Side-chain chemistry of a minibinder against a Sulfolobaceae UPF0033 domain-containing protein

This site asks a binder to meet two kinds of surface at once. The target, a UPF0033 domain-containing protein from Sulfolobaceae, presents aromatic and aliphatic side chains on loops beside a polar, lysine-bearing helix. The starting design is a helical minibinder of 94 residues. All structures and effects on binding here are computed, not measured, and reflect a prediction model's judgment of the interface.

Target sequence: MSSEKGQEFVLDVRGEECPIPEMKAAKELQKISSGRLVVLTDHEPAIDVTLPSLCKSLGLRYDVVKEGEFVKFVIYKDHTLSKIEEVEGVSDTERITLNSLSIREKISDPTILMSFVPQIKAVDSVAPGSYIIHMKWFISWETPLFVTYNPLPRGDIVYYTAYQKLPLTRISFGWRFVLNRLGKEVTLDITEWYKGPFSGQAKKSIRKHLEKAKVTLPKVIT

Starting binder sequence: SLLEEYLKGIEELLKAGKISKETFNILKSAGENSPDVLKEFMKYYHEHGGSGEDFLEILISFFKELAEKIKDDDDFPELLFFSNMMVMILEAEQ

Co-folded model of the target and the binder:
Amino acid sequence: MSSEKGQEFVLDVRGEECPIPEMKAAKELQKISSGRLVVLTDHEPAIDVTLPSLCKSLGLRYDVVKEGEFVKFVIYKDHTLSKIEEVEGVSDTERITLNSLSIREKISDPTILMSFVPQIKAVDSVAPGSYIIHMKWFISWETPLFVTYNPLPRGDIVYYTAYQKLPLTRISFGWRFVLNRLGKEVTLDITEWYKGPFSGQAKKSIRKHLEKAKVTLPKVIT
Amino acid sequence: SLLEEYLKGIEELLKAGKISKETFNILKSAGENSPDVLKEFMKYYHEHGGSGEDFLEILISFFKELAEKIKDDDDFPELLFFSNMMVMILEAEQ
Repeated sequence: MSSEKGQEFVLDVRGEECPIPEMKAAKELQKISSGRLVVLTDHEPAIDVTLPSLCKSLGLRYDVVKEGEFVKFVIYKDHTLSKIEEVEGVSDTERITLNSLSIREKISDPTILMSFVPQIKAVDSVAPGSYIIHMKWFISWETPLFVTYNPLPRGDIVYYTAYQKLPLTRISFGWRFVLNRLGKEVTLDITEWYKGPFSGQAKKSIRKHLEKAKVTLPKVIT
Repeated sequence: SLLEEYLKGIEELLKAGKISKETFNILKSAGENSPDVLKEFMKYYHEHGGSGEDFLEILISFFKELAEKIKDDDDFPELLFFSNMMVMILEAEQ
């Protein structure tokens, strides 16, 4: 006997701390084509910050249901995407025409980011959809990177989500790729976003990255 | 070398509990990755007193002055961002 309508999946991460709840939730959401994921968690930063941020990045609705000492964080994955036009903080977008059989696997491989983000020097796989990016700039650091995607009727959306805790604040950034196949034309909409302090300077860097992507990605994806 | 003197300064801040291990690692990485910025900082430090007990305050002042100097210069947006972030991180330790 199958479970209730609208396929329901349960992920129990009670007792776990960030980044485990959101990492496992992202991994499970990649496996689900439609339905809902119920995340059982008692970790306030996951409930208040990282699970909501994951859902917003993916364009997914959610509810929080209190169960005494823990919550059910209910994530709805459906094929009718709501508004996904908004990303957090400052952002910019570029559209690229592709002249090849571009596929979701190529745009869901985080090494593609290295082709237009010069600060990314290496990408290490931790688990499916979970990576570490090695950043080098005025400082060197490592940032967790999560990759998730939801199929669309005519194309795919791939989300890259990263964040870093700093004293008294948190920064987050990422990329949203929207792949569209309309007849013989394949287009890729790339949005880069940043949420954190000094966003005006960050937006200038975003535009520089996107200008490079406009030149490099048609060559790399083909 | 200037890097050795700088590293000794930030090590003393860490030992005195004036900065966290995370901030120490950031400062160490900055000195190792940005030799031109390091040179300018050490010059500034020696010109403005150079006492170990004021090292954190001088770091903050240096990055504030650097950010102010380049705030209207479109050629250095990344350095401006970095300088502003360093002020924020270092002031959080106070």

In the starting model, the binder's second helix lies along target residues Phe138 to Ser140. Its fifth helix runs from the target's Lys204 and Lys208, past Trp137 and Phe198, to Leu168. Each variant makes one substitution in the best design so far and is compared with that design.

Valine in place of Ala30, in the binder's second helix, scores below the starting design. Both side chains only graze the target's Phe138 and Ile139, so the contacts do not explain the drop. One possibility is that valine, which branches close to the backbone, suits a helix less well.

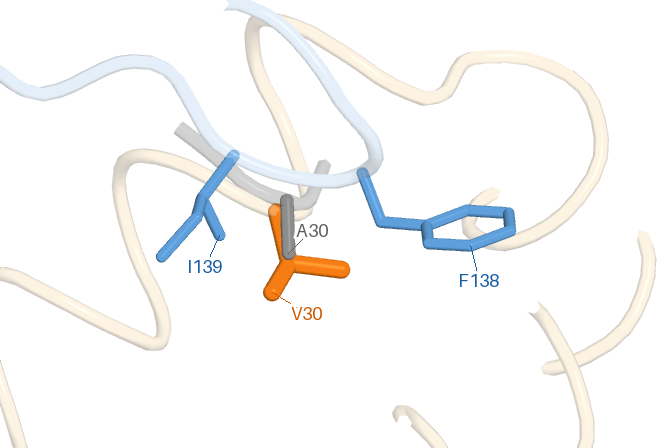
Valine (new, orange) in place of Ala30 (old, gray), with the target's Phe138 and Ile139 in blue. In every panel, a dashed line is a polar contact in that particular model; the text follows the consensus of the predictions, so the two can differ.

With isoleucine in place of Asn84, in the fifth helix, predicted affinity decreases sharply. Asparagine rests against the target's Phe198, whereas the variant cannot be placed reliably on the target. An aromatic neighbor is evidently no guarantee that a greasier side chain will fit.

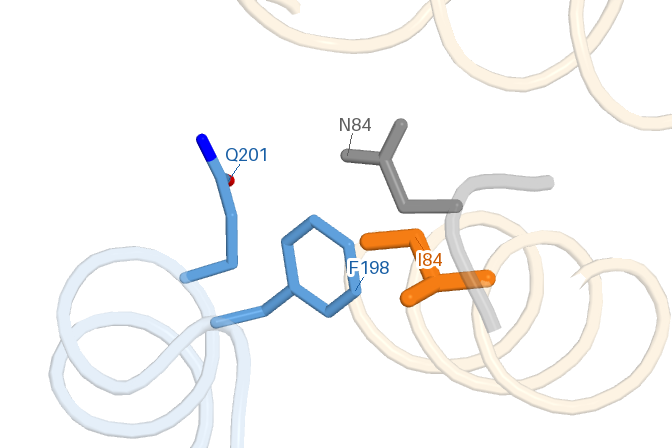
Isoleucine in place of Asn84, beside the target's Phe198 and Gln201.

Glutamine in place of Met85 is predicted to weaken binding greatly. This fifth-helix methionine lies against the target's Pro197 and Phe198, and the variant yields no trustworthy arrangement of the complex. Glutamine has a similar reach, but its polar amide is probably a poor match for that nonpolar surface.

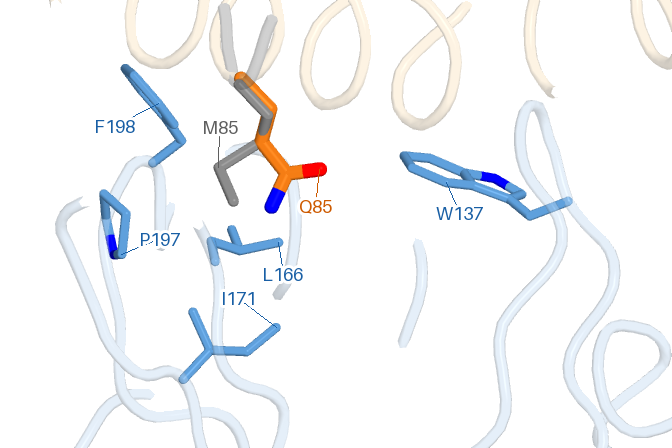
Glutamine in place of Met85, with target residues including Leu166, Pro197 and Phe198.

Valine in place of Glu78, near the start of the fifth helix, scores far below the starting design. Glutamate touches the target's Trp137 and Phe138 and forms a salt bridge with its Lys208. With valine the binding mode is uncertain, and losing the charge is a plausible part of the cause.

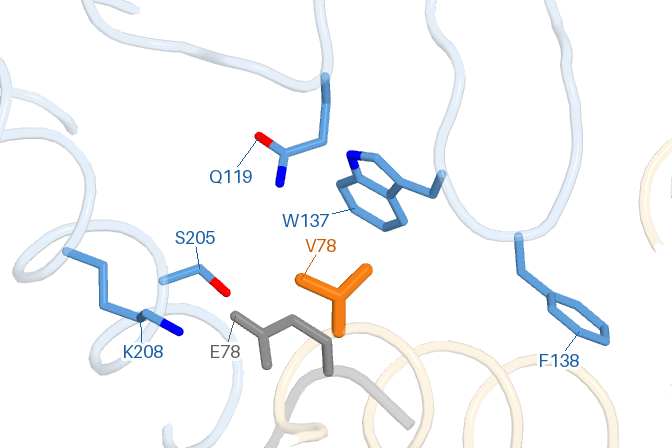
Valine in place of Glu78, near the target's Trp137, Phe138, Ser205 and Lys208.

Histidine in place of Phe82, in the fifth helix, is computed to be unfavorable. Either ring meets the target's Trp137, Phe138 and Ile139, but nearby contacts shift: binder Ser29 and Asn33 stop packing against Ile139, and binder Ser34 loses its hydrogen bond to the Phe138 backbone. A smaller, more polar ring may support this hydrophobic loop less well.

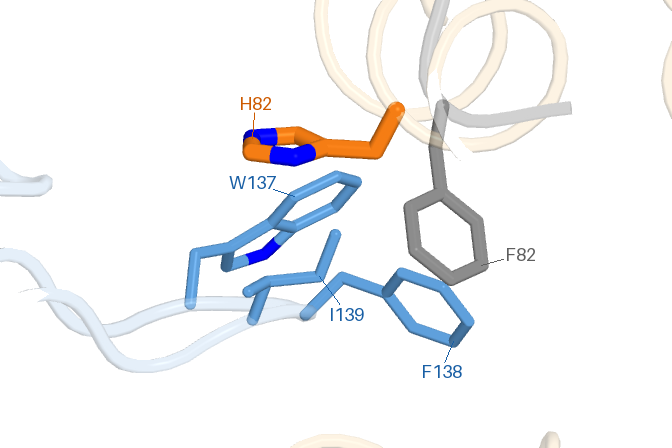
Histidine in place of Phe82, with the target's Trp137, Phe138 and Ile139.

Predicted affinity decreases with phenylalanine in place of Ser34, in the loop after the second helix. Serine's hydrogen bond to the backbone of target Phe138 gives way to packing against the same residue, and among other shifts, binder Phe82 loses touch with target Trp137. The new packing apparently does not repay these losses.

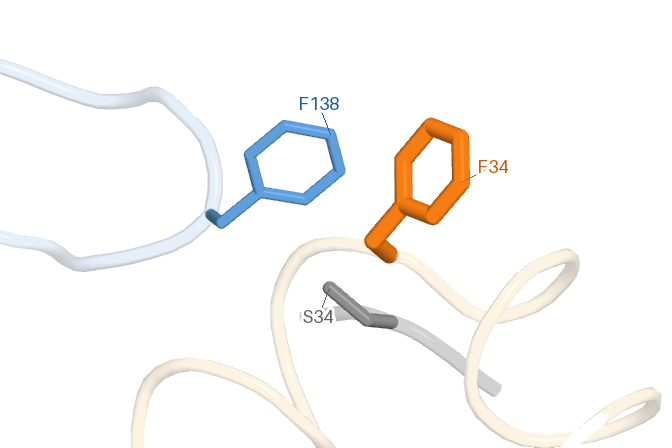
Phenylalanine in place of Ser34, next to the target's Phe138.

Glutamine in place of Ser29, in the second helix, is predicted to weaken binding. Like serine, it lies against target Ile139 and hydrogen bonds to the backbone of target Ser140. Additional contacts even appear elsewhere, such as binder Ile26 with target Pro167, so the contacts offer no clear reason for the result.

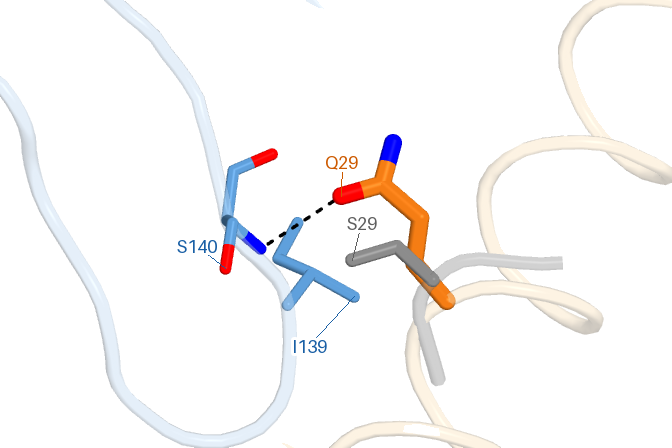
Glutamine in place of Ser29, alongside the target's Ile139 and Ser140.

Methionine in place of Asn33, at the end of the second helix, is computed to be strongly unfavorable. Asparagine touches the target's Phe138 and Ile139 and hydrogen bonds to its Ser140. Methionine reaches the target's Lys136, Ile139 and Ser140 but gives up both that bond and the Phe138 contact, suggesting that a well-placed amide matters more here than nonpolar bulk.

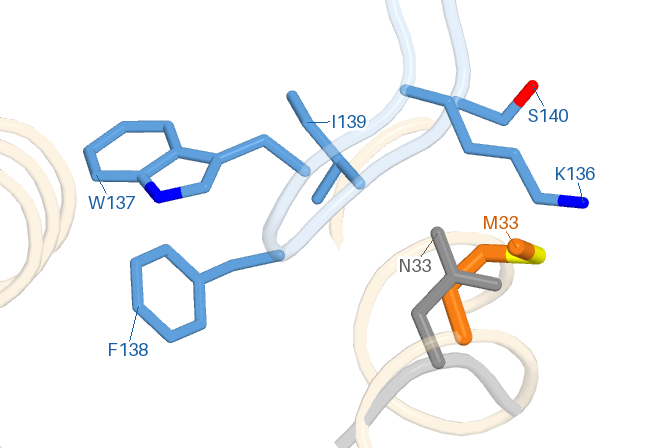
Methionine in place of Asn33, with target residues Lys136 through Ser140.

Isoleucine in place of Glu78 scores below the starting design. It preserves the packing against the target's Trp137 and Phe138 but cannot form the salt bridge to target Lys208. Together with the valine result, this suggests that nonpolar contact alone is not enough at this position.

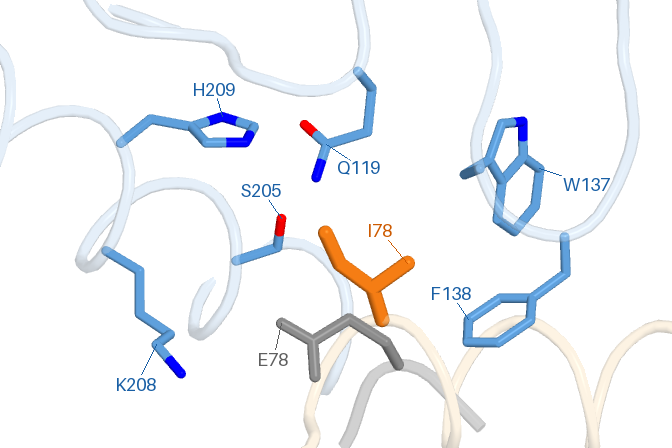
Isoleucine in place of Glu78, with target residues including Trp137, Phe138 and Lys208.

With aspartate in place of Glu78, predicted affinity increases, and the variant becomes the best design so far. Aspartate retains the contacts with the target's Trp137 and Phe138 and the salt bridge to its Lys208, while adding a hydrogen bond to its Ser205. Binder Asn33 also gains a hydrogen bond to the Trp137 backbone. Shortening the side chain by one methylene seems to position the same charge better.

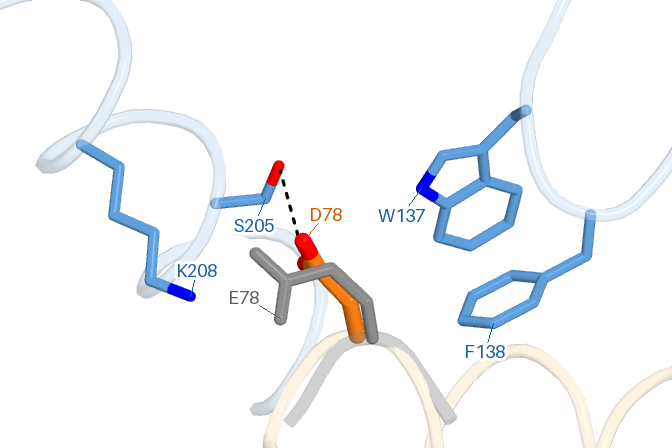
Aspartate in place of Glu78, among the target's Trp137, Phe138, Ser205 and Lys208.

Phenylalanine in place of Met85 scores below the Asp78 design. The ring contacts target Leu166 instead of Pro197 and Phe198, and binder Met88 loses contact with the target's Thr169 and Pro197. Considering glutamine as well, the position appears to prefer a side chain that is both nonpolar and flexible.

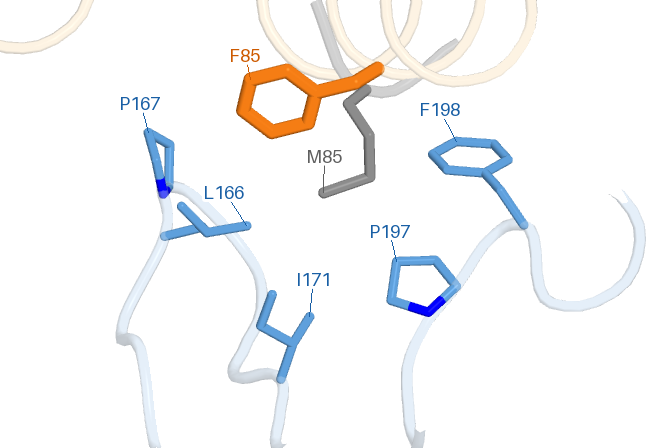
Phenylalanine in place of Met85, near the target's Leu166, Pro197 and Phe198.

Valine in place of Phe82 brings a large decrease in predicted affinity. The phenyl ring sits against the target's Trp137 and Phe138, and without it the model finds no dependable placement for the binder. Valine may simply be too short to cover those aromatic side chains.

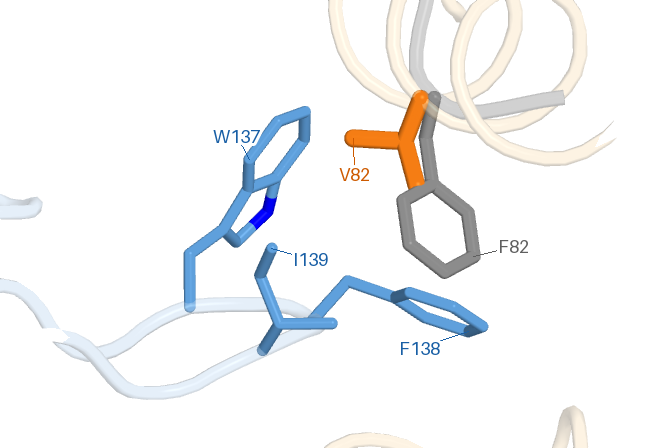
Valine in place of Phe82, beside the target's Trp137, Phe138 and Ile139.

Tyrosine in place of Pro77, early in the fifth helix, is predicted to strengthen binding, and it joins Asp78 in the best design so far. Proline touches only Lys204 on the target helix, while tyrosine extends across Lys204, Ser205 and Lys208. Binder Asp78 gains a hydrogen bond to target Trp137, although binder Met88 leaves target Thr169. Lysine has a long hydrocarbon stem beneath its charge, which probably gives the ring a useful surface to cover.

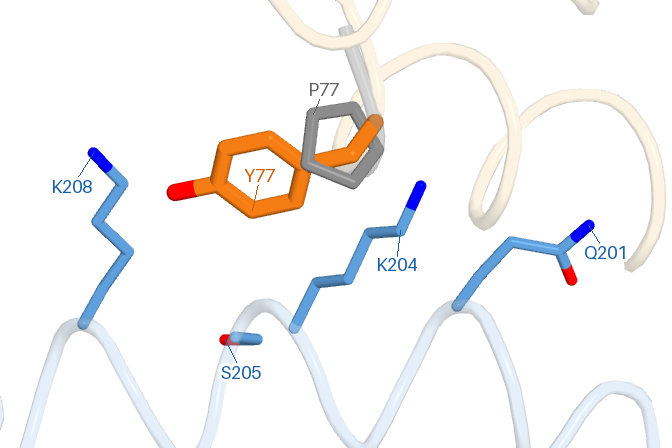
Tyrosine in place of Pro77, with the target's Gln201, Lys204, Ser205 and Lys208.

Glutamate in place of Phe81, in the fifth helix, scores far below the design carrying Tyr77 and Asp78. Phenylalanine nestles among the target's Trp137, Tyr194, Phe198, Gln201 and Ala202. Glutamate keeps only Trp137 and Gln201, and binder Met85 comes away from target Pro197. The variant likely pays both for lost packing and for bringing a charge into an aromatic pocket.

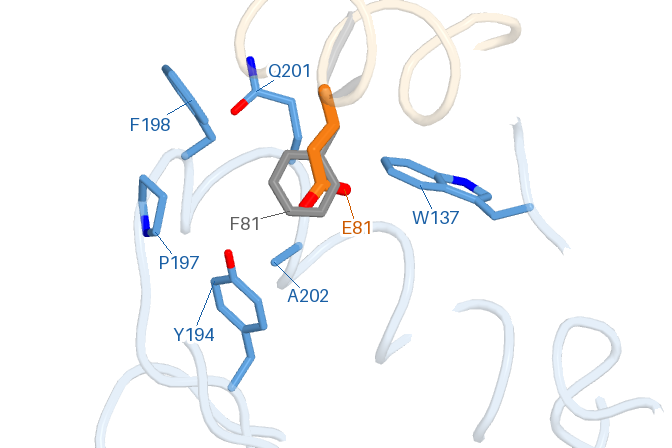
Glutamate in place of Phe81, among target residues including Trp137, Tyr194 and Phe198.

Alanine in place of Phe81 is computed to be unfavorable. It too reaches only the target's Trp137 and Gln201. Binder Met85 again loses target Pro197, and binder Asn33 loses a hydrogen bond to the backbone of target Ile139. The milder penalty fits the idea that underfilling the pocket is costly and adding a charge is costlier.

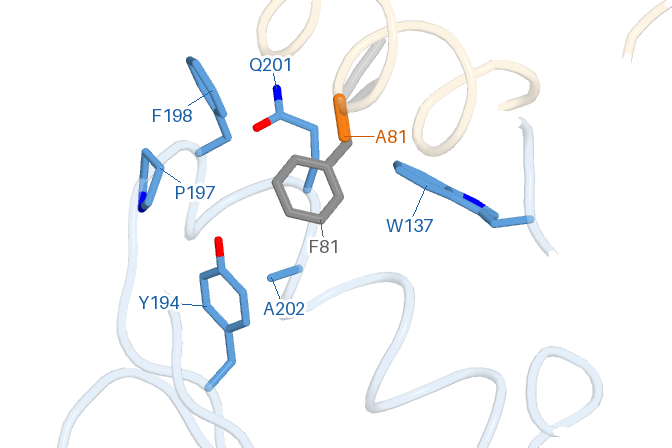
Alanine in place of Phe81, near the target's Trp137, Tyr194, Phe198 and Gln201.

Predicted affinity decreases with tyrosine in place of Phe82. The ring keeps the target's Trp137 and Phe138 and adds its Ile139. However, binder Asn33 loses its packing against Phe138 and Ile139 and its hydrogen bond to the Ile139 backbone. The added hydroxyl may disturb how the second helix meets this loop.

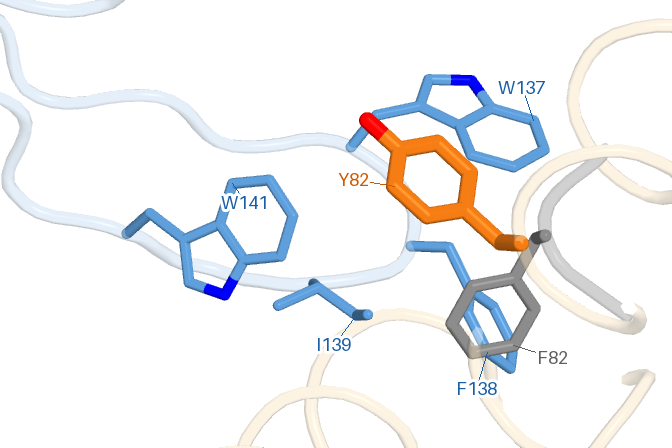
Tyrosine in place of Phe82, with the target's Trp137, Phe138, Ile139 and Trp141.

Phenylalanine in place of Ile26, in the second helix, is predicted to weaken binding. Isoleucine only brushes target Ile139, whereas the ring settles against it and target Pro167. Meanwhile, hydrogen bonds disappear between binder Asn33 and the Ile139 backbone and between binder Asp78 and target Trp137. The local gain seems to come at the expense of polar contacts elsewhere.

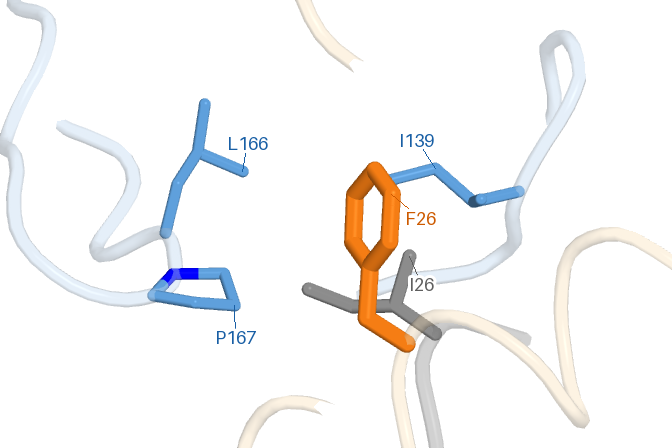
Phenylalanine in place of Ile26, beside the target's Ile139, Leu166 and Pro167.

Isoleucine in place of Phe82 is computed to be highly unfavorable. The ring that lay against the target's Trp137 and Phe138 is gone, and the modelled complex is too uncertain for new contacts to be read. As with valine, a branched aliphatic group appears unable to stand in for a flat aromatic face.

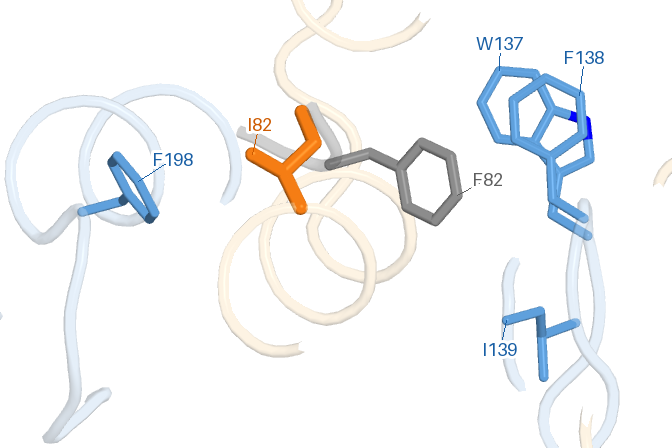
Isoleucine in place of Phe82, with the target's Trp137, Phe138, Ile139 and Phe198.

The best design overall carries tyrosine in place of Pro77 and aspartate in place of Glu78. It scores far above the starting design, and its interface is predicted with confidence.

Final binder sequence: SLLEEYLKGIEELLKAGKISKETFNILKSAGENSPDVLKEFMKYYHEHGGSGEDFLEILISFFKELAEKIKDDDDFYDLLFFSNMMVMILEAEQ

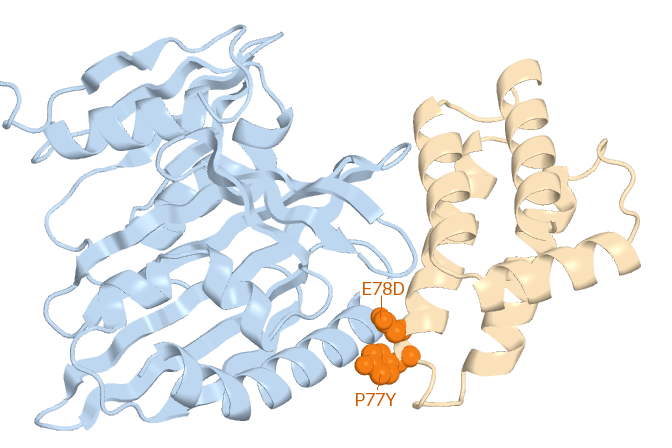
The final complex, with the target in pale blue, the binder in pale orange, and binder Tyr77 and Asp78 as orange spheres.

The predictions favor a binder that lays a hydrophobic helix face across the target's aromatic loops. Binder Phe81 fills the pocket around target Trp137, Tyr194 and Phe198, where alanine scores lower and glutamate much lower. Binder Phe82 covers target Trp137 and Phe138, where more polar rings are unfavorable and branched aliphatic side chains far more so. Against target Pro197 and Phe198, the binder's flexible, nonpolar Met85 is preferred, and its neighbor Asn84 is better left unchanged than made isoleucine.

Facing the target helix, the predictions favor tyrosine at binder position 77 and a short acidic side chain at 78. In the final model, Asp78 hydrogen bonds to target Trp137, while its earlier links to target Ser205 and Lys208 are no longer seen, so its value may not rest on any single partner. Along target Phe138 to Ser140, the preferred binder residues are small and mostly able to hydrogen bond: Ser29, Ala30, Asn33 and Ser34. Extra bulk there or at binder Ile26 is best avoided, since every enlargement tried lowers predicted affinity, even when it adds contacts.